# Antibody variants against a WXG100 family protein

The target is a WXG100 family type VII secretion target from Micrococcaceae, and the sequence used here may be one domain of it. The site lies on its helices, where aromatic and aliphatic side chains are interspersed with polar and charged ones.

Target sequence: MFELSSLRFSVESYIHSVSAMVTDVEAAHAAVNRCQIPDWKGQAKRRYDAARDEASQTMYRTQQSLHDLLACASAALRAIEDQHVRQISGLDLTGVR

Starting antibody Fv: VH: QVQLQESGPGLVKPSETLSLTCTVSGFSISNAYWHWVRQAPGKGLEWLGVIYGGVNTYYNTPFTSRLTISVDTSKNQFSLKLSSVTAADTAVYYCARSGFLAFDHWGQGTLVTVSS VL: EIVLTQSPDFQSVTPKEKVTITCRASQSVAFLLHWYQQKPDQSPKLLIKHISTLQSGIPSRFSGSGSGTDFTLTINSLEAEDAATYYCQQEQGGYSTFGQGTKLEIK

The two are predicted to dock like this:
Amino acid sequence: MFELSSLRFSVESYIHSVSAMVTDVEAAHAAVNRCQIPDWKGQAKRRYDAARDEASQTMYRTQQSLHDLLACASAALRAIEDQHVRQISGLDLTGVR
Amino acid sequence: QVQLQESGPGLVKPSETLSLTCTVSGFSISNAYWHWVRQAPGKGLEWLGVIYGGVNTYYNTPFTSRLTISVDTSKNQFSLKLSSVTAADTAVYYCARSGFLAFDHWGQGTLVTVSS
Amino acid sequence: EIVLTQSPDFQSVTPKEKVTITCRASQSVAFLLHWYQQKPDQSPKLLIKHISTLQSGIPSRFSGSGSGTDFTLTINSLEAEDAATYYCQQEQGGYSTFGQGTKLEIK
């Protein structure tokens, strides 16, 4: 008996968690981009803007990494499903699912 | 095979709590995502919420103040409680399992009528 | 909340015709977009999961496609038993939504 159901549940839970992280990072990225201080000038302002831009770029890269993780997890879930189908295709021996 | 069966009262009075139980057979309740979905007469499907890992829940936003989903692992069951019901809560209620993140198993549905 | 809008709401169809049902999301959705069939007085049945994966036992005349915000269910040669209501559904961030449904009737 294969423990494909436990492995599937783990991958499903991972996808659920990563999907929730995407939502949170997108909200944080939007909030950082809204941190604008109009009519402020000078060297301190330039340092503030540079720091905000760096934070925004970090969040963008994080979003890309999370989307890459979702793509990998999707492939893992498909591989688990393909293994499950192969087990069902052999049902004339045992009826294992 | 995974099988789901809803049970509970078919008639509930306004302002009371609608309470339903889904009995799961052929699969351990601890290893999947368990959903409640409803369908008002002549209307479409409405997702209510999910429970997983025994205690983790997400509820559809309009229901967050009235909805409780819980698990009884010893009976392999999960339950719905919807408080302060009105006629608008009259619907067929389905329990469902999410497998491969799609609703691959559904109960047969049970009609709950909210009426005096 | 991601809103799924299906089109059309209703269609009366001649057997053997090709039928196309669309599902449009209010914002981009990942691969967790699914199609269900519901016949009168029955529970919904999963037809297609993950945009295009046909479920075991579902006839090959059904297919799904799309990406981003635009998704399509196609029935290439409609059969009488395909008269039903069809729903799209998505999940993101732990929350699910359904489209409003598309009812197909046979002429």

HC and LC mark the antibody's heavy and light chains, each numbered sequentially rather than by an antibody scheme. All structures are predicted, and effects on binding are judged by a computed interface score rather than by experiment. Each mutant is made from, and compared with, the working design, meaning the best one so far.

## The CDR3 loops and LC CDR1

The first mutant, LC G93W, is far inferior to the starting design by the score. This CDR3 glycine makes a backbone hydrogen bond to target S19, and with tryptophan there is no reliable predicted pose. Glycine allows a close approach and unusual backbone angles, either of which a bulky indole could compromise.

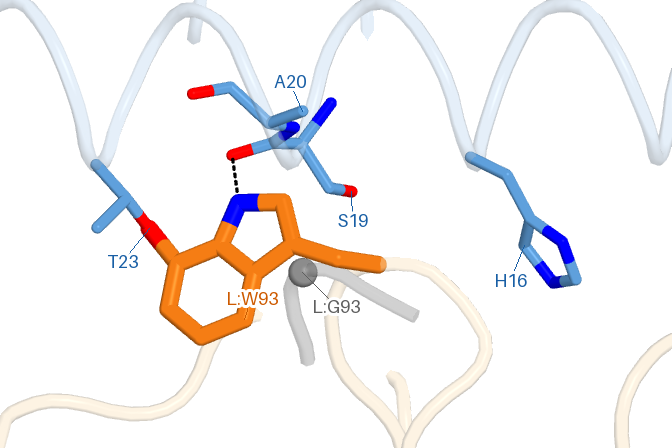
LC G93W is shown with target H16, S19, A20 and T23, with the old side chain in gray, the new one in orange and target residues in blue. Each close-up shows one of several predicted models, with close polar atoms joined by dashes; the description keeps to bonds found in a majority of the models.

HC L101Y is predicted to weaken binding greatly. The leucine, in HC CDR3, lies against target E12 and I15, whereas the tyrosine mutant cannot be placed with confidence. My reading is that this spot suits a compact aliphatic group better than a longer ring with a hydroxyl to accommodate.

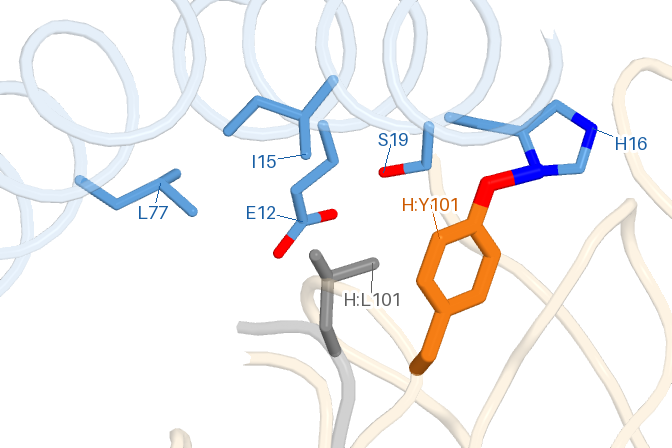
HC L101Y is shown with target E12, I15, H16, S19 and L77.

The double mutant HC F100L/LC G94P is inferior by the score. HC F100 rests against target R8, L77 and E81 while its backbone hydrogen-bonds to E12, and LC G94 only grazes target H16. The mutant's pose is uncertain. Leucine may cover less surface, or proline may strain LC CDR3, but the two effects cannot be separated.

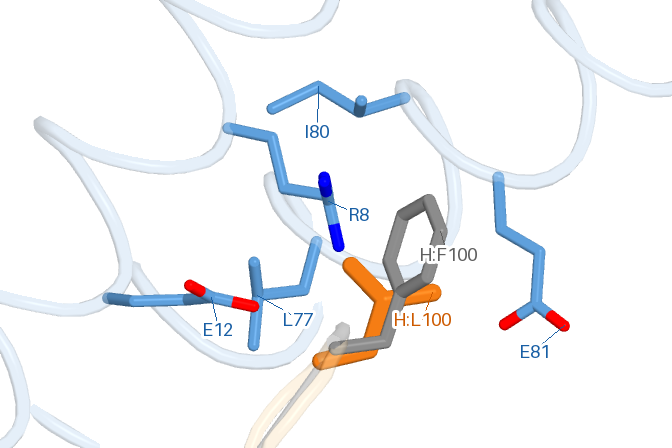
HC F100L is shown with target R8, E12, L77, I80 and E81.

With LC F31R, predicted binding is much weaker. The CDR1 phenylalanine sits against target I15 and S74, and no dependable pose emerges once it is replaced. Arginine would bring a charge to a largely nonpolar contact, probably at a cost in desolvation.

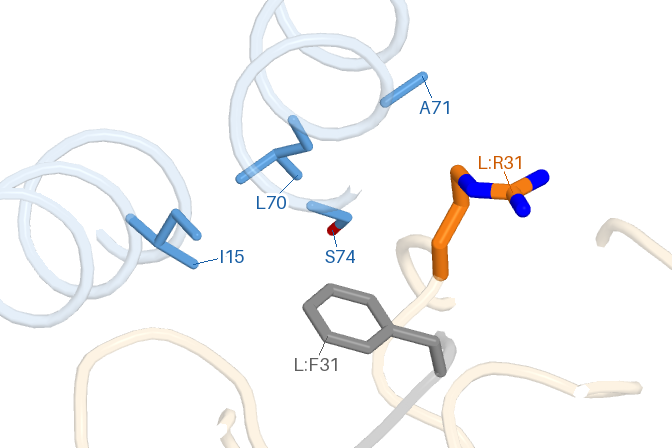
LC F31R is shown with target I15, L70, A71 and S74.

## Around target H16

HC Y52H, in CDR2, is inferior by the score. The tyrosine both touches target H16 and hydrogen-bonds to it. Histidine can do both in principle, but it is shorter and may not reach, although the mutant's pose is too uncertain to check.

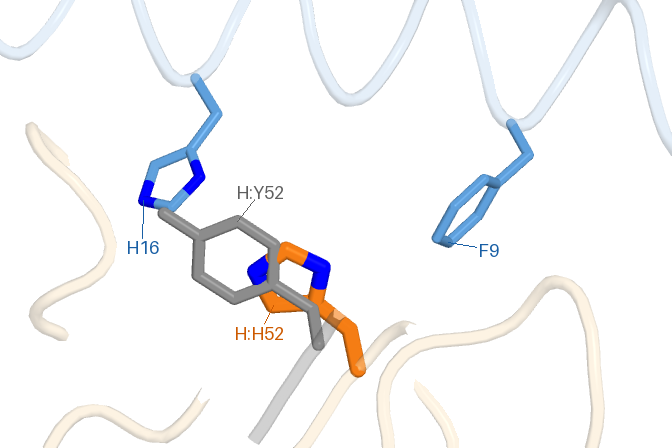
HC Y52H is shown with target F9 and H16.

In CDR1, HC Y33V is predicted to weaken binding sharply. The tyrosine lies against target F9 and H16 and hydrogen-bonds to S13, while valine yields no trustworthy complex. A short, branched side chain presumably cannot span those neighboring helical turns.

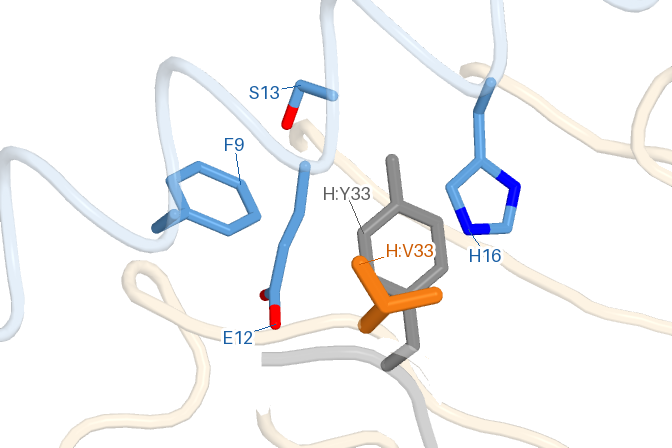
HC Y33V is shown with target F9, E12, S13 and H16.

HC Y52L comes out inferior by the score. Leucine has no side-chain group to replace the tyrosine's hydrogen bond to target H16, and the model does not settle on a pose. Hydrophobicity alone appears insufficient here.

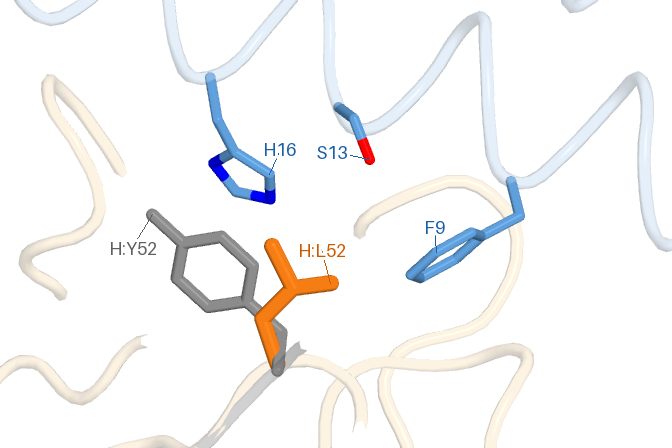
HC Y52L is shown with target F9, S13 and H16.

The pair HC Y52S/LC G93H is predicted to weaken binding. It removes the ring beside target H16 and adds a side chain where the LC backbone meets target S19. The new contacts cannot be read reliably, and either change could be responsible. The starting sequence is still the working design.

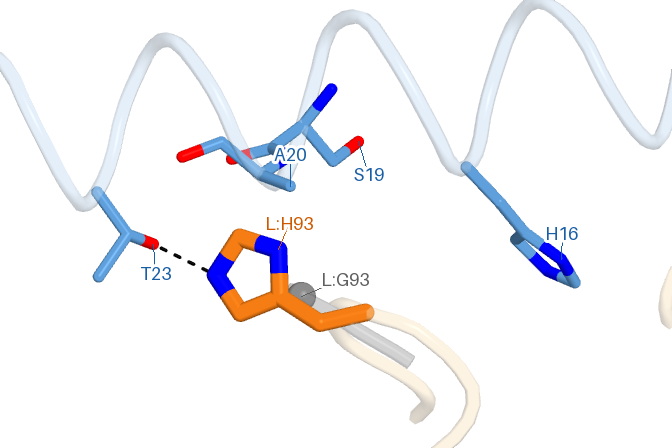
LC G93H is shown with target H16, S19, A20 and T23.

## LC CDR2 and target E81

LC T53S leaves the score essentially unchanged. The threonine has no consistent contact with the target, and serine merely brushes target E81. Losing a methyl group at the periphery seems to matter little, and the working design keeps threonine.

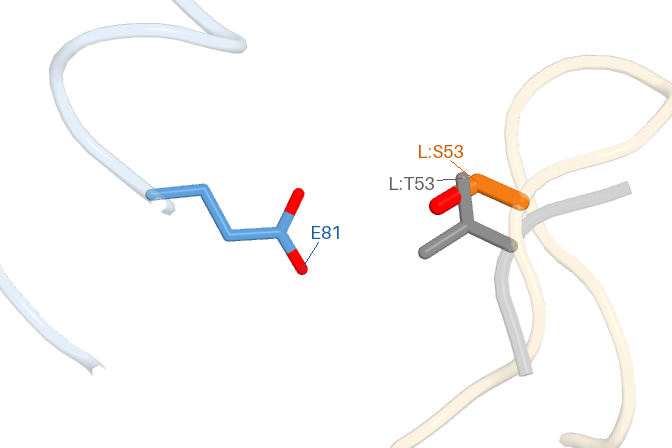
LC T53S is shown with target E81.

## HC CDR1 and LC CDR3

HC Y33W is superior by the score and becomes the working design. Tryptophan keeps the tyrosine's contacts with target F9 and H16, and packs against S13 instead of hydrogen-bonding to it. The broader ring probably covers this helical face well enough to outweigh the lost bond.

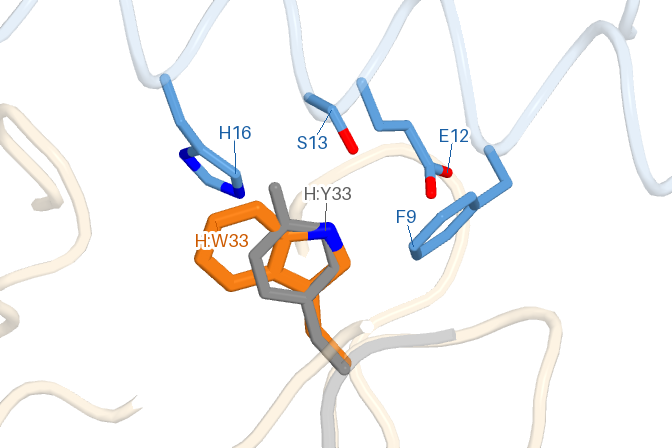
HC Y33W is shown with target F9, E12, S13 and H16.

On that background, LC G94A is predicted to strengthen binding and is carried forward. Where glycine scarcely reaches target H16, alanine sits against it, and HC W33 also gains contact with target E12. The methyl group may fill a small gap or steady the loop, seating the Fv a little more snugly.

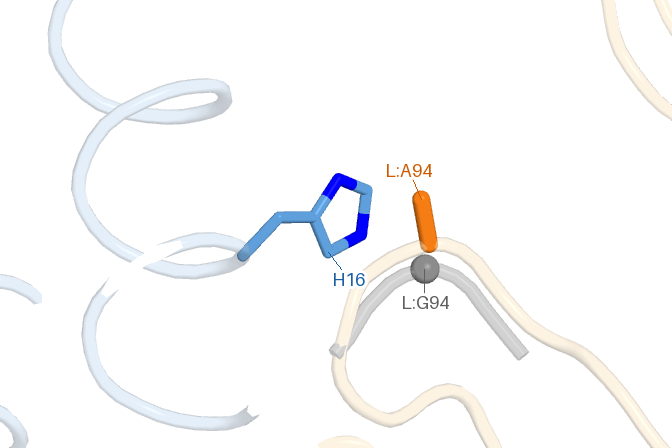
LC G94A is shown with target H16.

HC W33L/LC G93V is far inferior by the score. Leucine still touches target F9, E12 and H16, but lacks the tryptophan's S13 contact and the hydrogen bond it makes to E12 in the working design. LC V93 loses the backbone bond to target S19 and only skims T23.

The pose also shifts. HC Y52 gains contacts with target S13 and H16 and a hydrogen bond to S17, while HC N31, HC L101 and LC F31 lose their packing against target F9, H16 and I15, respectively. Either change could drive this rearrangement, and the new contacts apparently do not compensate.

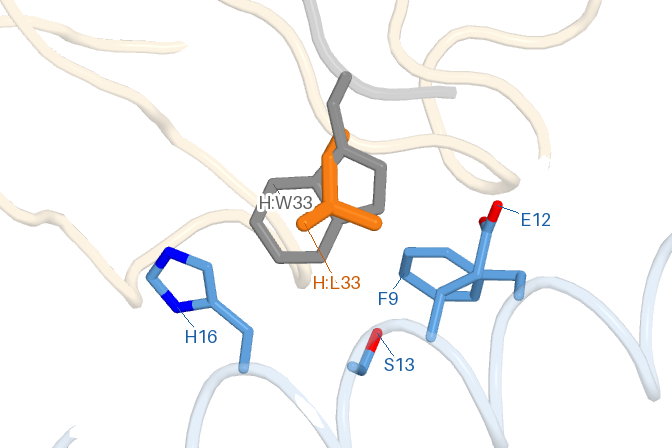
HC W33L is shown with target F9, E12, S13 and H16.

## The CDR1 loops and LC CDR2

The change LC S28Y is predicted to weaken binding. The CDR1 serine makes only glancing contact with target E26, whereas tyrosine lies against target V22 and H67. Across the interface, however, HC N31 loses contact with target F9. The ring may tilt the Fv, so that added local packing comes at a price elsewhere. Serine stays.

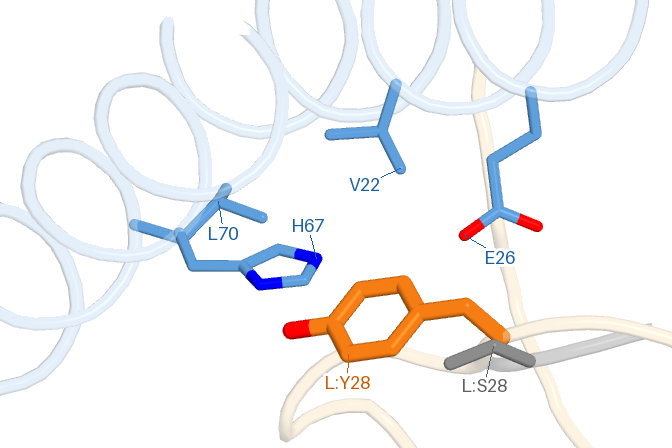
LC S28Y is shown with target V22, E26, H67 and L70.

By the score, HC W33N is far inferior to the working design. Tryptophan covers target F9, E12, S13 and H16 and hydrogen-bonds to E12, while asparagine gives no credible pose. Together with the valine mutant, this suggests that the position needs a broad aromatic surface, for which hydrogen-bonding ability is no substitute.

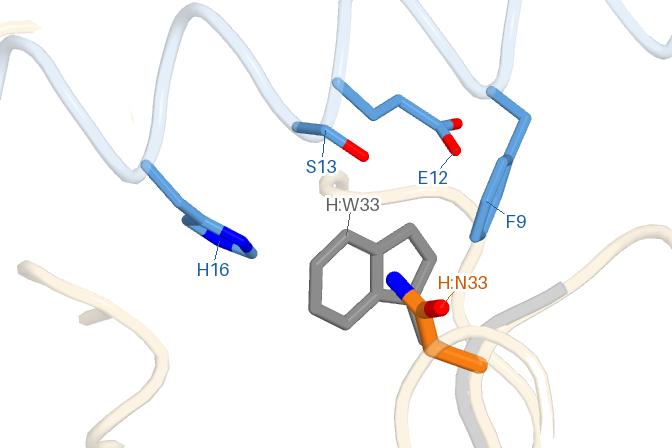
HC W33N, laid onto the earlier design's pose, is shown with target F9, E12, S13 and H16.

HC N31E/LC T53D is predicted to strengthen binding, and both changes are kept. HC E31 retains the asparagine's backbone hydrogen bond to target R8 but gives up its contact with F9. LC D53 puts a negative charge near target E81, where threonine has no steady contact. These contacts do not explain the gain, since neighboring carboxylates should repel. A longer-range attraction between HC E31 and target R8 is conceivable, but no salt bridge is modelled and neither change is tested alone.

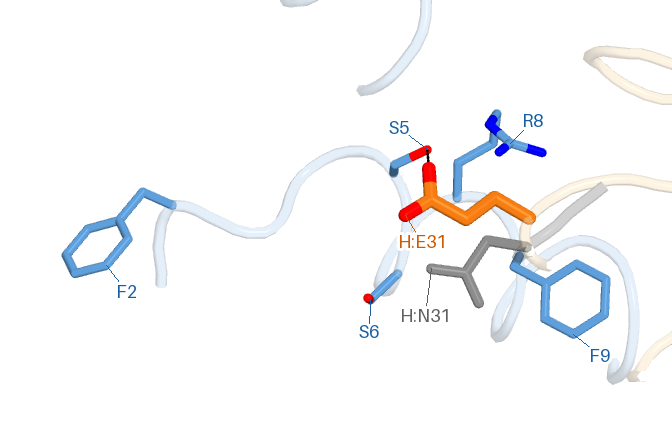
HC N31E is shown with target F2, S5, S6, R8 and F9.

## The whole interface

The best design overall carries HC N31E/Y33W and LC T53D/G94A. It is far superior to the start by the score, and its interface is predicted with moderate confidence.

Final Fv: VH: QVQLQESGPGLVKPSETLSLTCTVSGFSISEAWWHWVRQAPGKGLEWLGVIYGGVNTYYNTPFTSRLTISVDTSKNQFSLKLSSVTAADTAVYYCARSGFLAFDHWGQGTLVTVSS VL: EIVLTQSPDFQSVTPKEKVTITCRASQSVAFLLHWYQQKPDQSPKLLIKHISDLQSGIPSRFSGSGSGTDFTLTINSLEAEDAATYYCQQEQGAYSTFGQGTKLEIK

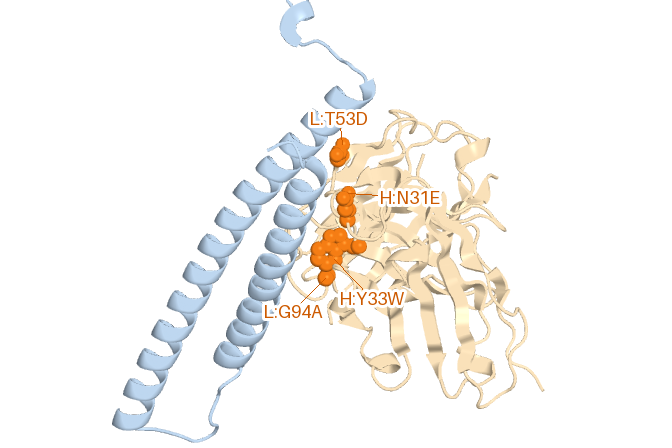
The final complex is shown with the target in pale blue, the binder in pale orange and the side chains that differ from the start as orange spheres.

The predictions favor a binder that covers the target helix from F9 to S19 with closely fitted side chains. That means a large aromatic at HC 33, preferably tryptophan, with leucine at HC 101 and phenylalanine at LC 31 around target I15. Tyrosine is preferred to histidine or leucine at HC 52, although in the final model it contacts target F9 rather than H16. LC CDR3 does best with small residues at 93 and 94: glycine for the backbone bond to target S19, and alanine against H16.

Toward target L77 and E81, the favored design keeps HC F100, whose replacement is tested only in a pair, and a salt bridge from framework LC K49 to target E81, which is never varied. The acidic residues at HC 31 and LC 53 are supported only as a combination. The predictions argue against small side chains at HC 33, tyrosine at HC 101 or LC 28, arginine at LC 31 and bulk at LC 93.